# Reading a nanobody interface, swap by swap

A tyrosine sits on a helix near the end of the target, a DUF2533 family protein from Bacillaceae. It borders a patch of hydrophobic side chains, and the same site takes in a glutamate-rich helix and a loop bearing arginine and lysine. The binder is a nanobody of 125 residues.

Target sequence: MSVHKEISAHSKKQHELVRTFASLEARREQAIEAAVLLCKEGKPFSVDGINAVTAEINELSQKYTIIPGRKVVTEEMVKEYVARI

Starting nanobody: EVQLVESGGGLVQPGGSLRLSCAASGFLFSIYSMSWVRQAPGKGLEWIGRIDPYGNTDYNPSLKSLVTISRDNSKNTLYLQMNSLRAEDTATYYCAKVEGFDDKYDGSLSYINYWGQGTTVTVSS

Predicted starting complex, target first:
């Protein structure tokens, strides 16, 4: 079960929070995938776009316990992943 | 849109074997670790194991002898092979995606950000 699928009758007050988190997660992972593809092609890439979203998620996670935090991504992490795959 | 669709569940006799599949779409499958999780009736979620992009696996010690996780990155498909099934293995089995760049193998469910709908396995004579 995922966070965005845990809507119940008494937790409908939280559904906007869950949708916000789902949107942030999608944006973060799109940015990760873009960075990975650029790195795989030998092109310049940045992690700043990823980590701007990471910061938004982590700010939300500090306010609401049902929202998990996410790791800051470094350029070395992207390079290491591309090298392994 | 991320989608995880499990299949292969059903009724199996004790001592039998079953292979579950999970078709993945909407994300770059080959860069993410993937996990299997199950929930027996009336019980909490139980982590089964995890497979990284290179095929390295880590398993729940209590299930290690019974399960094998594999993946085919060219087909965007995750697999769970189960052998020597017992009645206590009756559960809903979930395919799960691990969030990007998590390399920690600790059995925690907190690194999972997308779940499939699950496929039900019933072990009964």
């Amino acid at each position: 079960m995922s966070v965005h699928k845990e809507i119940s009758a008494h937790s409908k007050k939280q559904h906007e929070l869950v949708r916000t988190f789902a949107s942030l997660e999608a944006r973060r992972e799109q940015a990760i995938e873009a960075a990975v593809l650029l790195c795989k092609e030998g092109k310049p890439f940045s992690v700043d776009g990823i980590n701007a979203v990471t910061a938004e998620i982590n700010e939300l996670s500090q306010k609401y316990t049902i929202i998990p935090g996410r790791k800051v991504v470094t350029e070395e992490m992207v390079k290491e992943y591309v090298a392994r795959i | 849109e991320v989608q995880l669709v499990e299949s292969g569940g059903g009724l199996v006799q004790p001592g039998g074997s079953l292979r579950l599949s999970c078709a993945a779409s909407g994300f770059l499958f080959s860069i993410y670790s993937m996990s299997w999780v199950r929930q027996a009736p009336g019980k909490g979620l139980e982590w089964i194991g995890r497979i990284d992009p290179y095929g390295n696996t880590d398993y729940n010690p209590s299930l290690k002898s019974l399960v094998t996780i594999s993946r085919d990155n060219s087909k965007n498909t995750l697999y769970l092979q189960m052998n020597s099934l017992r009645a206590e293995d009756t559960a809903t089995y979930y395919c799960a995606k691990v969030e990007g760049f998590d390399d920690k193998y600790d059995g925690s469910l907190s690194y999972i950000n997308y779940w499939g709908q699950g496929t039900t396995v019933t072990v009964s004579s």

All structures and outcomes here are computed from a structural model, so they are plausible but unconfirmed by measurement. Residues are numbered sequentially along each chain, not by an antibody scheme. Every swap is in one of the nanobody's binding loops, CDR1, CDR2 or CDR3, and each variant is compared with its parent, the best design so far.

## 1. Phenylalanine 101 to tyrosine

Phe101 in CDR3 nestles among the target's Ile32, Val73, Met77, Val78 and Tyr81. What happens when its ring gains a hydroxyl?

Prediction: Computed binding goes down, and the parent stays. The variant has no reliable pose, but a polar hydroxyl is probably costly to bury in such hydrophobic surroundings.

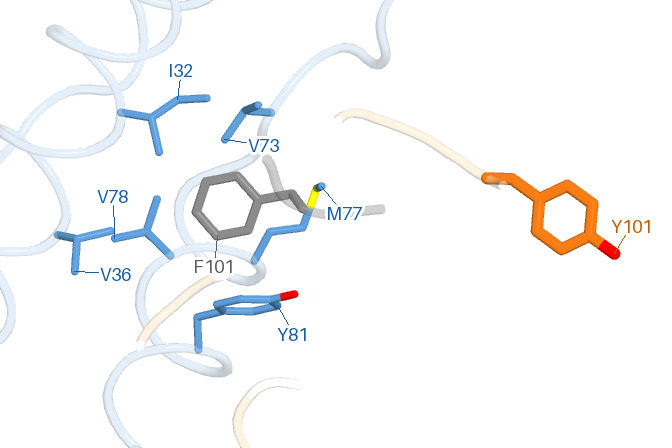
Phenylalanine 101 (gray) to tyrosine (orange), laid onto the parent's pose, with target residues including Ile32, Val73 and Tyr81 in blue. Dashes in these pictures mark polar contacts in a single prediction; some don't hold up in repeat predictions, and the text doesn't count them.

## 2. Tyrosine 32 to asparagine

Tyr32 in CDR1 lies against target Glu29 and Glu33 and hydrogen bonds to the latter. Can a smaller polar side chain do this job?

Prediction: The variant underperforms in silico and cannot be placed with confidence. Asparagine can donate a hydrogen bond, but it likely lacks the ring's reach and packing surface.

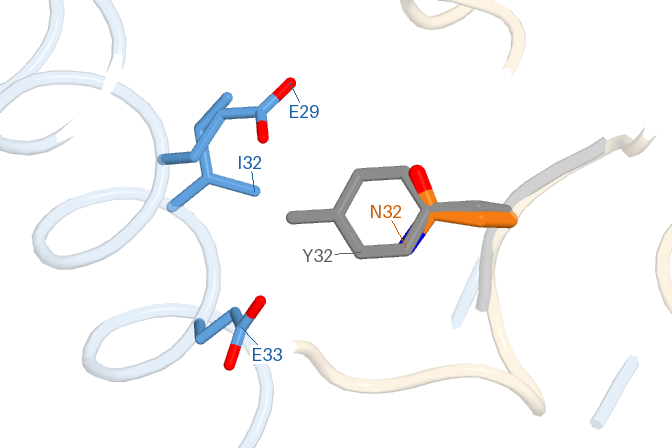
Tyrosine 32 to asparagine, laid onto the parent's pose beside target Glu29, Ile32 and Glu33.

## 3. Asparagine 113 to histidine

Asn113 in CDR3 rests on target Glu25 and hydrogen bonds to both it and Glu29. How does histidine, another donor, compare?

Prediction: It comes out behind in the prediction, with no dependable pose. The ring may be unable to reproduce the amide's bonding geometry.

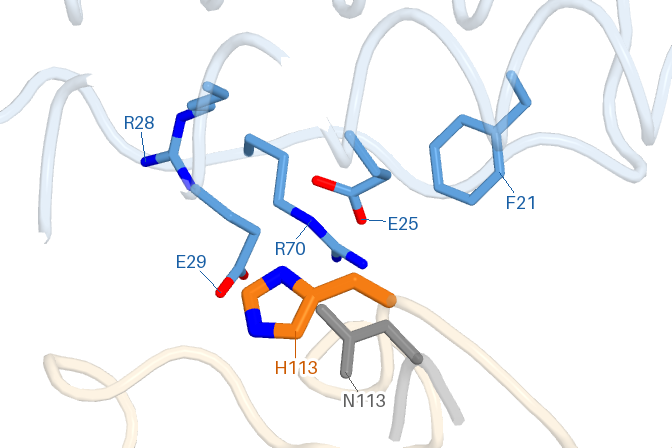
Asparagine 113 to histidine, near target Glu25, Arg28 and Glu29.

## 4. Asparagine 113 to tyrosine

The parent still has Asn113 bridging target Glu25 and Glu29. What would a longer side chain tipped with a hydroxyl do?

Prediction: This swap is predicted to weaken binding. The pose is again uncertain, though tyrosine plausibly overshoots the space that asparagine fits.

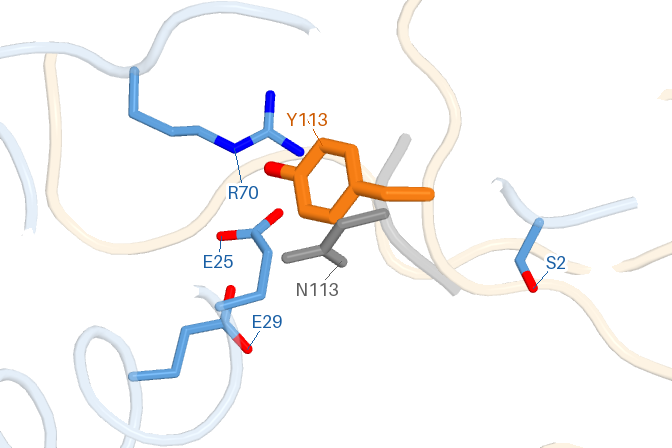
Asparagine 113 to tyrosine, laid onto the parent's pose near target Glu25, Glu29 and Arg70.

## 5. Glutamate 99 to alanine

Glu99 in CDR3 forms a salt bridge with target Arg28 and leans on Arg70. What follows from trimming it to a methyl group?

Prediction: Computed binding goes up sharply, and this variant becomes the parent. Ala99 still touches target Arg70. Although the old salt bridge is gone, the backbone of binder Gly100 now hydrogen bonds to target Arg28, and binder Asp102 pairs with target Arg70. Removing a negative charge near the target's Glu25 and Glu29 probably relieves repulsion and lets the loop settle.

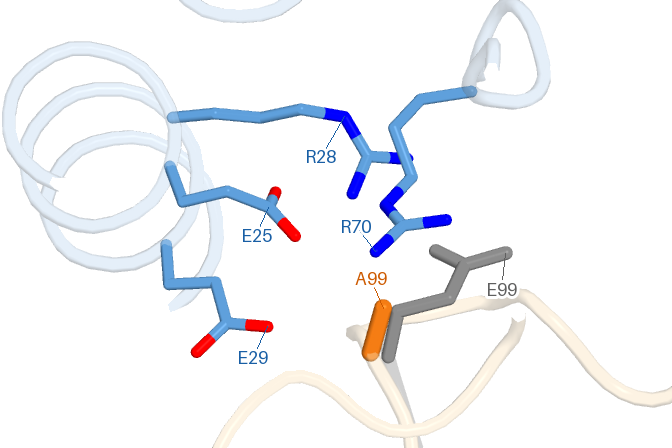
Glutamate 99 to alanine, with target Glu25, Arg28, Glu29 and Arg70.

## 6. Tyrosine 54 to tryptophan, lysine 104 to serine

In the new parent, Tyr54 in CDR2 lies against target Arg84, while Lys104 in CDR3 has no steady partner on the target. How do these swaps fare together?

Prediction: The pair outperforms the parent in silico, and both swaps are carried forward. Trp54 reaches target Tyr81 as well as Arg84, while Ser104 makes no lasting contact. Binder Asn113 gains packing against target Glu25, but the Asp102 salt bridge goes, as does a backbone hydrogen bond from binder Ile31 to target Tyr81. The broader ring is a plausible cause, yet neither swap is tested alone.

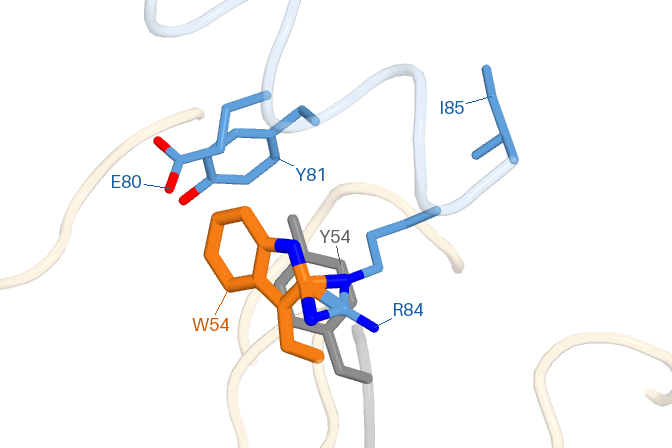
Tyrosine 54 to tryptophan, with target Glu80, Tyr81, Arg84 and Ile85.

## 7. Proline 53 to tyrosine

Pro53 in CDR2 sits against target Tyr81. Does that aromatic ring prefer another as its neighbor?

Prediction: The variant underperforms in silico. Tyr53 still meets target Tyr81, and binder Ile31 regains its backbone bond there, but Trp54 loses its contact with that ring. The bulkier residue may displace Trp54, or the loop may need proline's rigidity.

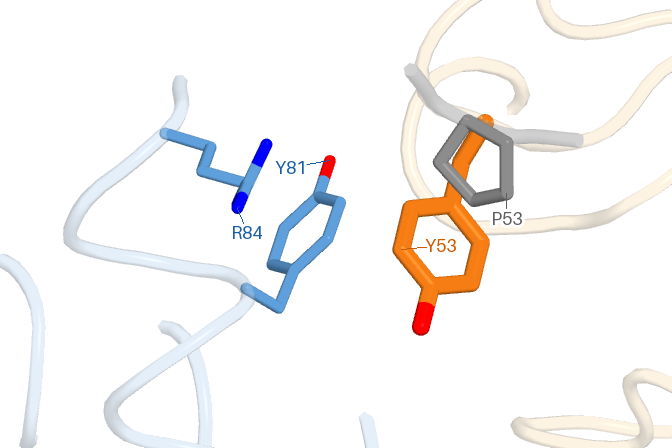
Proline 53 to tyrosine, with target Tyr81 and Arg84.

## 8. Glycine 100 to alanine, asparagine 113 to serine

Gly100 in CDR3 makes backbone hydrogen bonds to target Arg28 and Glu29, and Asn113 bonds to target Glu25 and Glu29. What if one grows while the other shrinks?

Prediction: Computed binding falls steeply. Ala100 presses on target Glu29 and Ile32 and keeps the bond to Glu29, but not to Arg28. Ser113 also bonds to Glu29, yet merely touches Glu25. The lost hydrogen bonds likely matter, though the blame cannot be divided between the swaps.

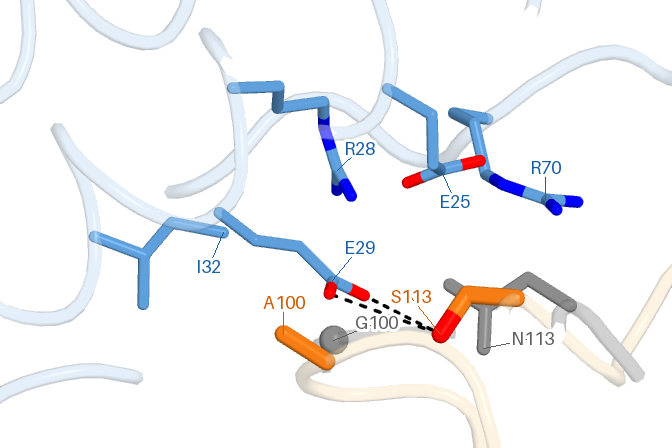
Glycine 100 to alanine and asparagine 113 to serine, with target Glu25, Arg28, Glu29 and Ile32.

## 9. Tryptophan 54 to phenylalanine, asparagine 113 to histidine

Trp54 covers target Tyr81 and Arg84, while Asn113 holds target Glu25 and Glu29. How does a smaller ring at the first position combine with a new ring at the second?

Prediction: This variant comes out far behind in the prediction. Phe54 keeps both contacts and adds target Ile85. His113 lies against target Ala22 and Glu25 with neither hydrogen bond, although binder Tyr32 gains one to target Glu29. Histidine is the likelier culprit, given variant 3, but phenylalanine may contribute.

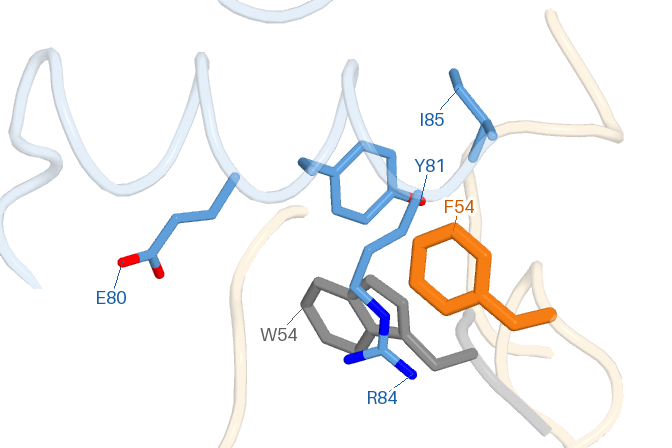
Tryptophan 54 to phenylalanine, with target Tyr81, Arg84 and Ile85.

## 10. Serine 30 to glutamine

Ser30 in CDR1 only grazes Ile85, the target's last residue. Does a longer side chain make a difference?

Prediction: Computed binding is essentially unchanged, so the parent stays. Gln30 brushes Ile85 just as lightly, which suggests a tolerant position on the rim.

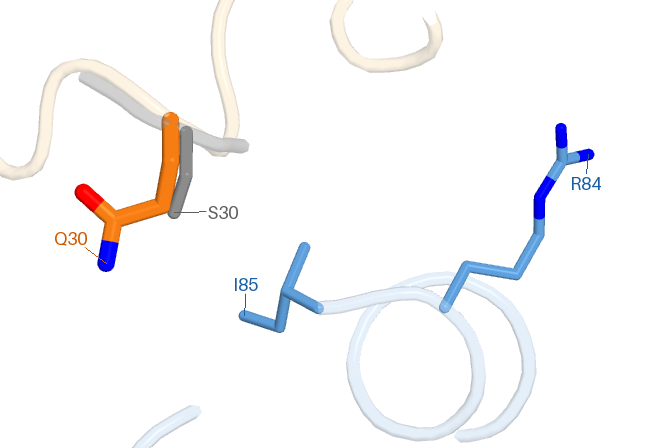
Serine 30 to glutamine, with target Arg84 and Ile85.

## 11. Asparagine 113 to aspartate

Asn113 hydrogen bonds to target Glu25 and Glu29. What about an acid of almost the same shape?

Prediction: The swap is predicted to weaken binding greatly, and no trustworthy pose emerges. Aspartate replaces the amide's donor group with a negative charge, which the glutamates would be expected to repel.

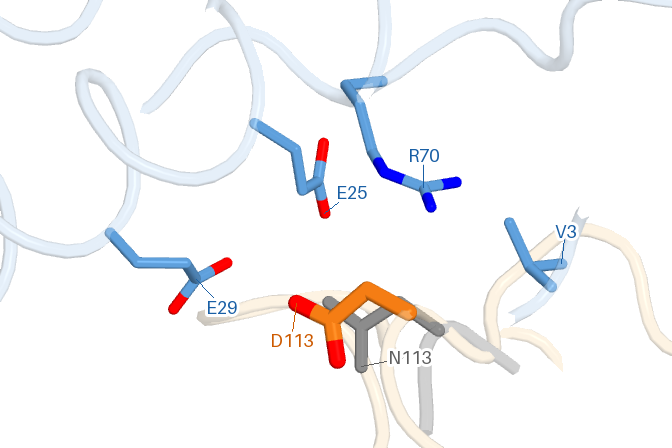
Asparagine 113 to aspartate, with target Glu25, Glu29 and Arg70.

## 12. Aspartate 103 to threonine

Asp103 in CDR3 forms a salt bridge with Lys71 in the target's loop. How does a neutral residue fare here?

Prediction: The variant draws level in silico and is not kept. Thr103 only skims target Lys71 and Tyr81. The salt bridge apparently adds little, perhaps because water competes for both charges.

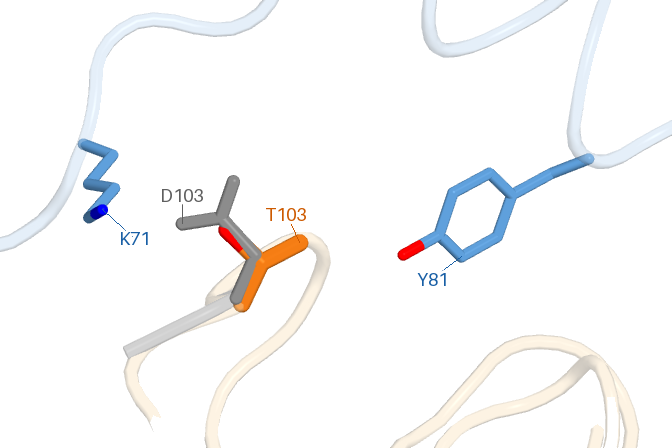
Aspartate 103 to threonine, with target Lys71 and Tyr81.

## 13. Glycine 100 to tyrosine

Gly100 engages target Arg28 and Glu29 through its backbone alone. What does adding an aromatic side chain do?

Prediction: Computed binding goes down by a wide margin. Tyr100 keeps both backbone bonds and reaches target Ile32, Val73 and Tyr81, but binder Phe101 loses touch with target Ile32 and Val78. The new ring seems to compete with its neighbor for the same patch.

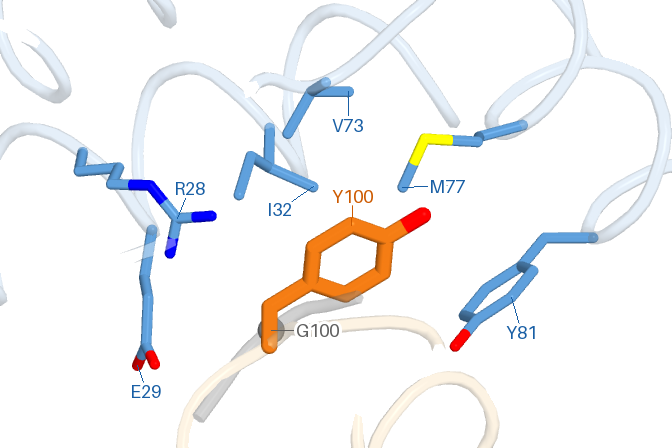
Glycine 100 to tyrosine, with target Arg28, Glu29, Ile32, Val73 and Tyr81.

## 14. Leucine 28 to phenylalanine, phenylalanine 101 to valine

Leu28 in CDR1 meets target Glu33 through packing and a backbone hydrogen bond, and Phe101 occupies the hydrophobic patch. Can other hydrophobic residues take their places?

Prediction: The variant underperforms badly in silico and has no reliable pose. Valine is probably too short to fill the patch, but its effect cannot be separated from that of Phe28.

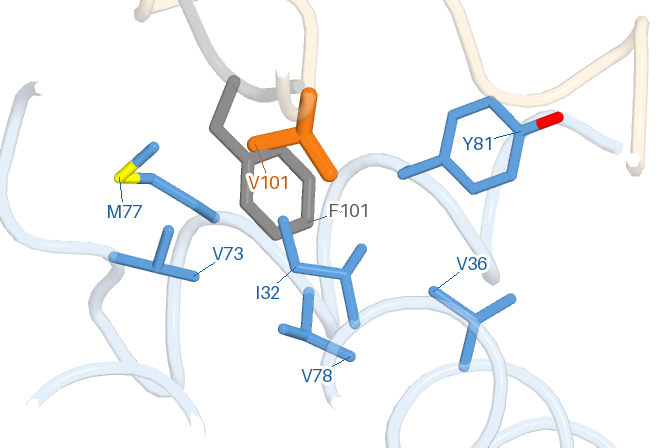
Phenylalanine 101 to valine, with target Ile32, Val73, Met77, Val78 and Tyr81.

## 15. Leucine 28 to alanine

Leu28 lies against target Glu33, and its hydrogen bond to that residue uses the backbone. Does side chain length matter?

Prediction: Alanine comes out behind in the prediction. Ala28 still touches Glu33 but loses the bond, while binder Ile31 gains a backbone bond to target Tyr81. Leucine's bulk may help hold the CDR1 backbone in position.

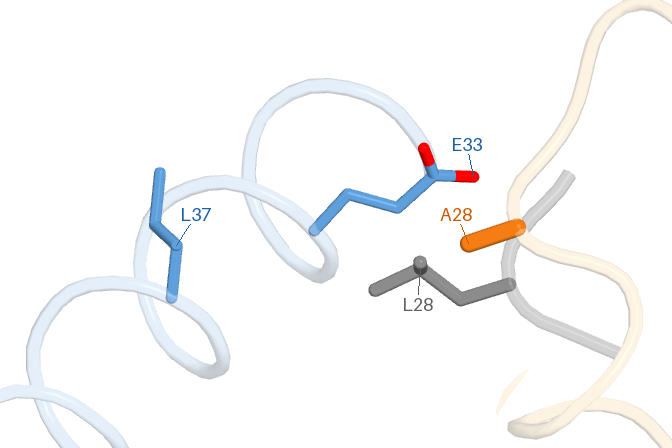
Leucine 28 to alanine, with target Glu33 and Leu37.

## 16. Serine 30 to asparagine, aspartate 103 to lysine

Ser30 scarcely reaches target Ile85, and Asp103 pairs with target Lys71. What comes of an amide at one position and a reversed charge at the other?

Prediction: Computed binding holds about steady, and the parent is retained. Asn30 settles against target Ile85, while Lys103 has only glancing contact with target Lys71, Glu80 and Tyr81. The effects could cancel, but variants 10 and 12 suggest that both positions are simply permissive.

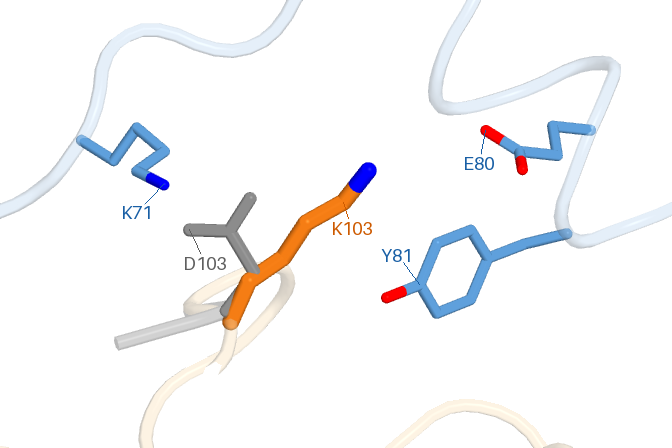
Aspartate 103 to lysine, with target Lys71, Glu80 and Tyr81.

## 17. Tyrosine 32 to histidine

Tyr32 spans target Glu29 and Glu33, hydrogen bonding to Glu33. How does a smaller ring that can also donate a bond compare?

Prediction: Histidine is predicted to weaken binding. His32 keeps the hydrogen bond but loses the packing on both glutamates, while binder Ile31 gains a backbone bond to target Tyr81. Together with variant 2, this suggests that tyrosine's surface matters beyond its hydrogen bond.

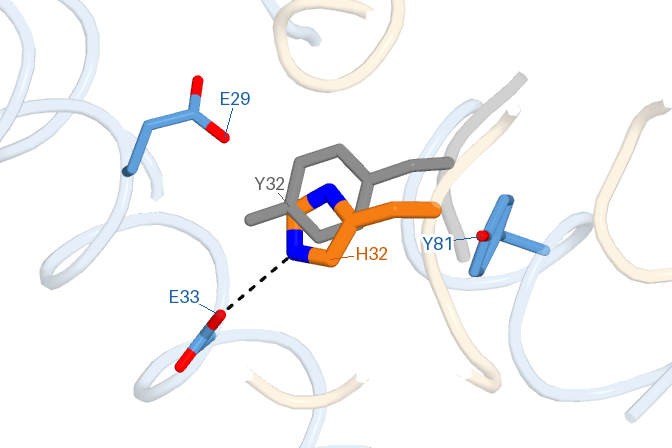
Tyrosine 32 to histidine, with target Glu29, Glu33 and Tyr81.

## 18. Valine 98 to histidine

Val98 in CDR3 makes only faint contact with target Glu29. What does a larger, polar residue do there?

Prediction: The variant comes out ahead in the prediction and is kept. His98 is just as marginal a partner for Glu29, so its own contacts do not explain the gain. Farther along the binder, Asp102 takes over the salt bridge to target Lys71 from Asp103, which now hydrogen bonds to target Tyr81. The swap may act by reshaping CDR3.

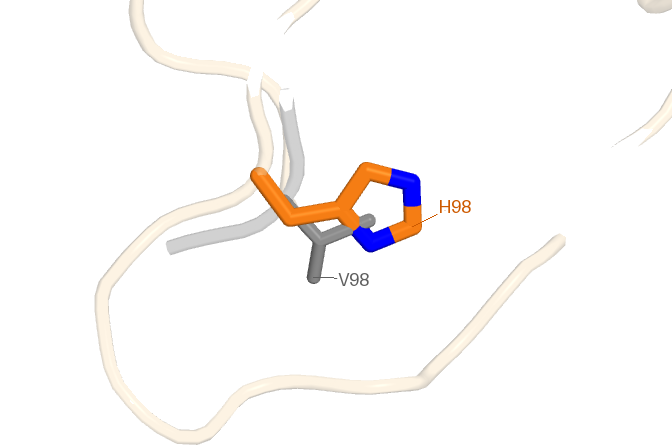
Valine 98 to histidine, with no target residue close enough to be drawn.

## The resulting design

Variant 18 is the best overall and far outperforms the starting nanobody in silico. It carries tyrosine 54 to tryptophan, valine 98 to histidine, glutamate 99 to alanine and lysine 104 to serine, and its interface is predicted with confidence.

Final sequence: EVQLVESGGGLVQPGGSLRLSCAASGFLFSIYSMSWVRQAPGKGLEWIGRIDPWGNTDYNPSLKSLVTISRDNSKNTLYLQMNSLRAEDTATYYCAKHAGFDDSYDGSLSYINYWGQGTTVTVSS

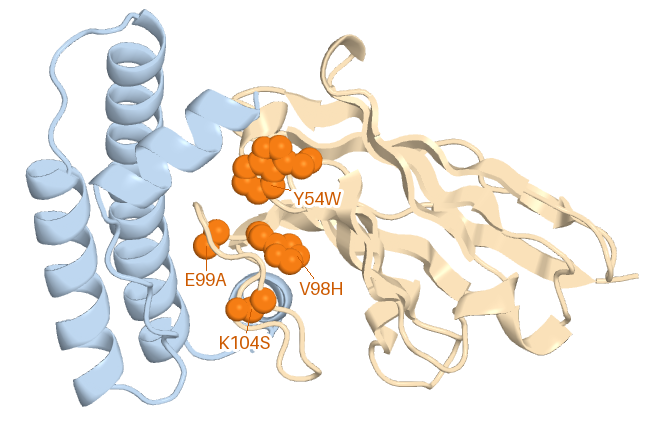
The whole final complex, with the target in pale blue, the binder in pale orange and the side chains that differ from the start as orange spheres.

## What this target wants from a binder

At the target's hydrophobic patch, the predictions favor phenylalanine at binder position 101, with no added hydroxyl. Next to it they favor Gly100, which bonds to target Arg28 and Glu29 without crowding the ring. Around target Tyr81 and Arg84, they favor compact Pro53 and broad Trp54, although tryptophan's advantage appears only alongside other swaps.

Along the acidic helix, the predictions favor hydrogen bond donors that also fit closely: binder Asn113 at target Glu25 and Glu29, and binder Tyr32 and the Leu28 backbone at target Glu33. Binder Lys97 adds a salt bridge to target Glu29, though no variant tests it. Small, neutral Ala99 is strongly preferred to glutamate, and His98 seems to help indirectly. Binder positions 30 and 103 tolerate the changes tried.

The features to avoid, by these predictions, are negative charge at binder positions 99 and 113, bulky rings at 53, 100 and 113, and smaller side chains at 28 and 32.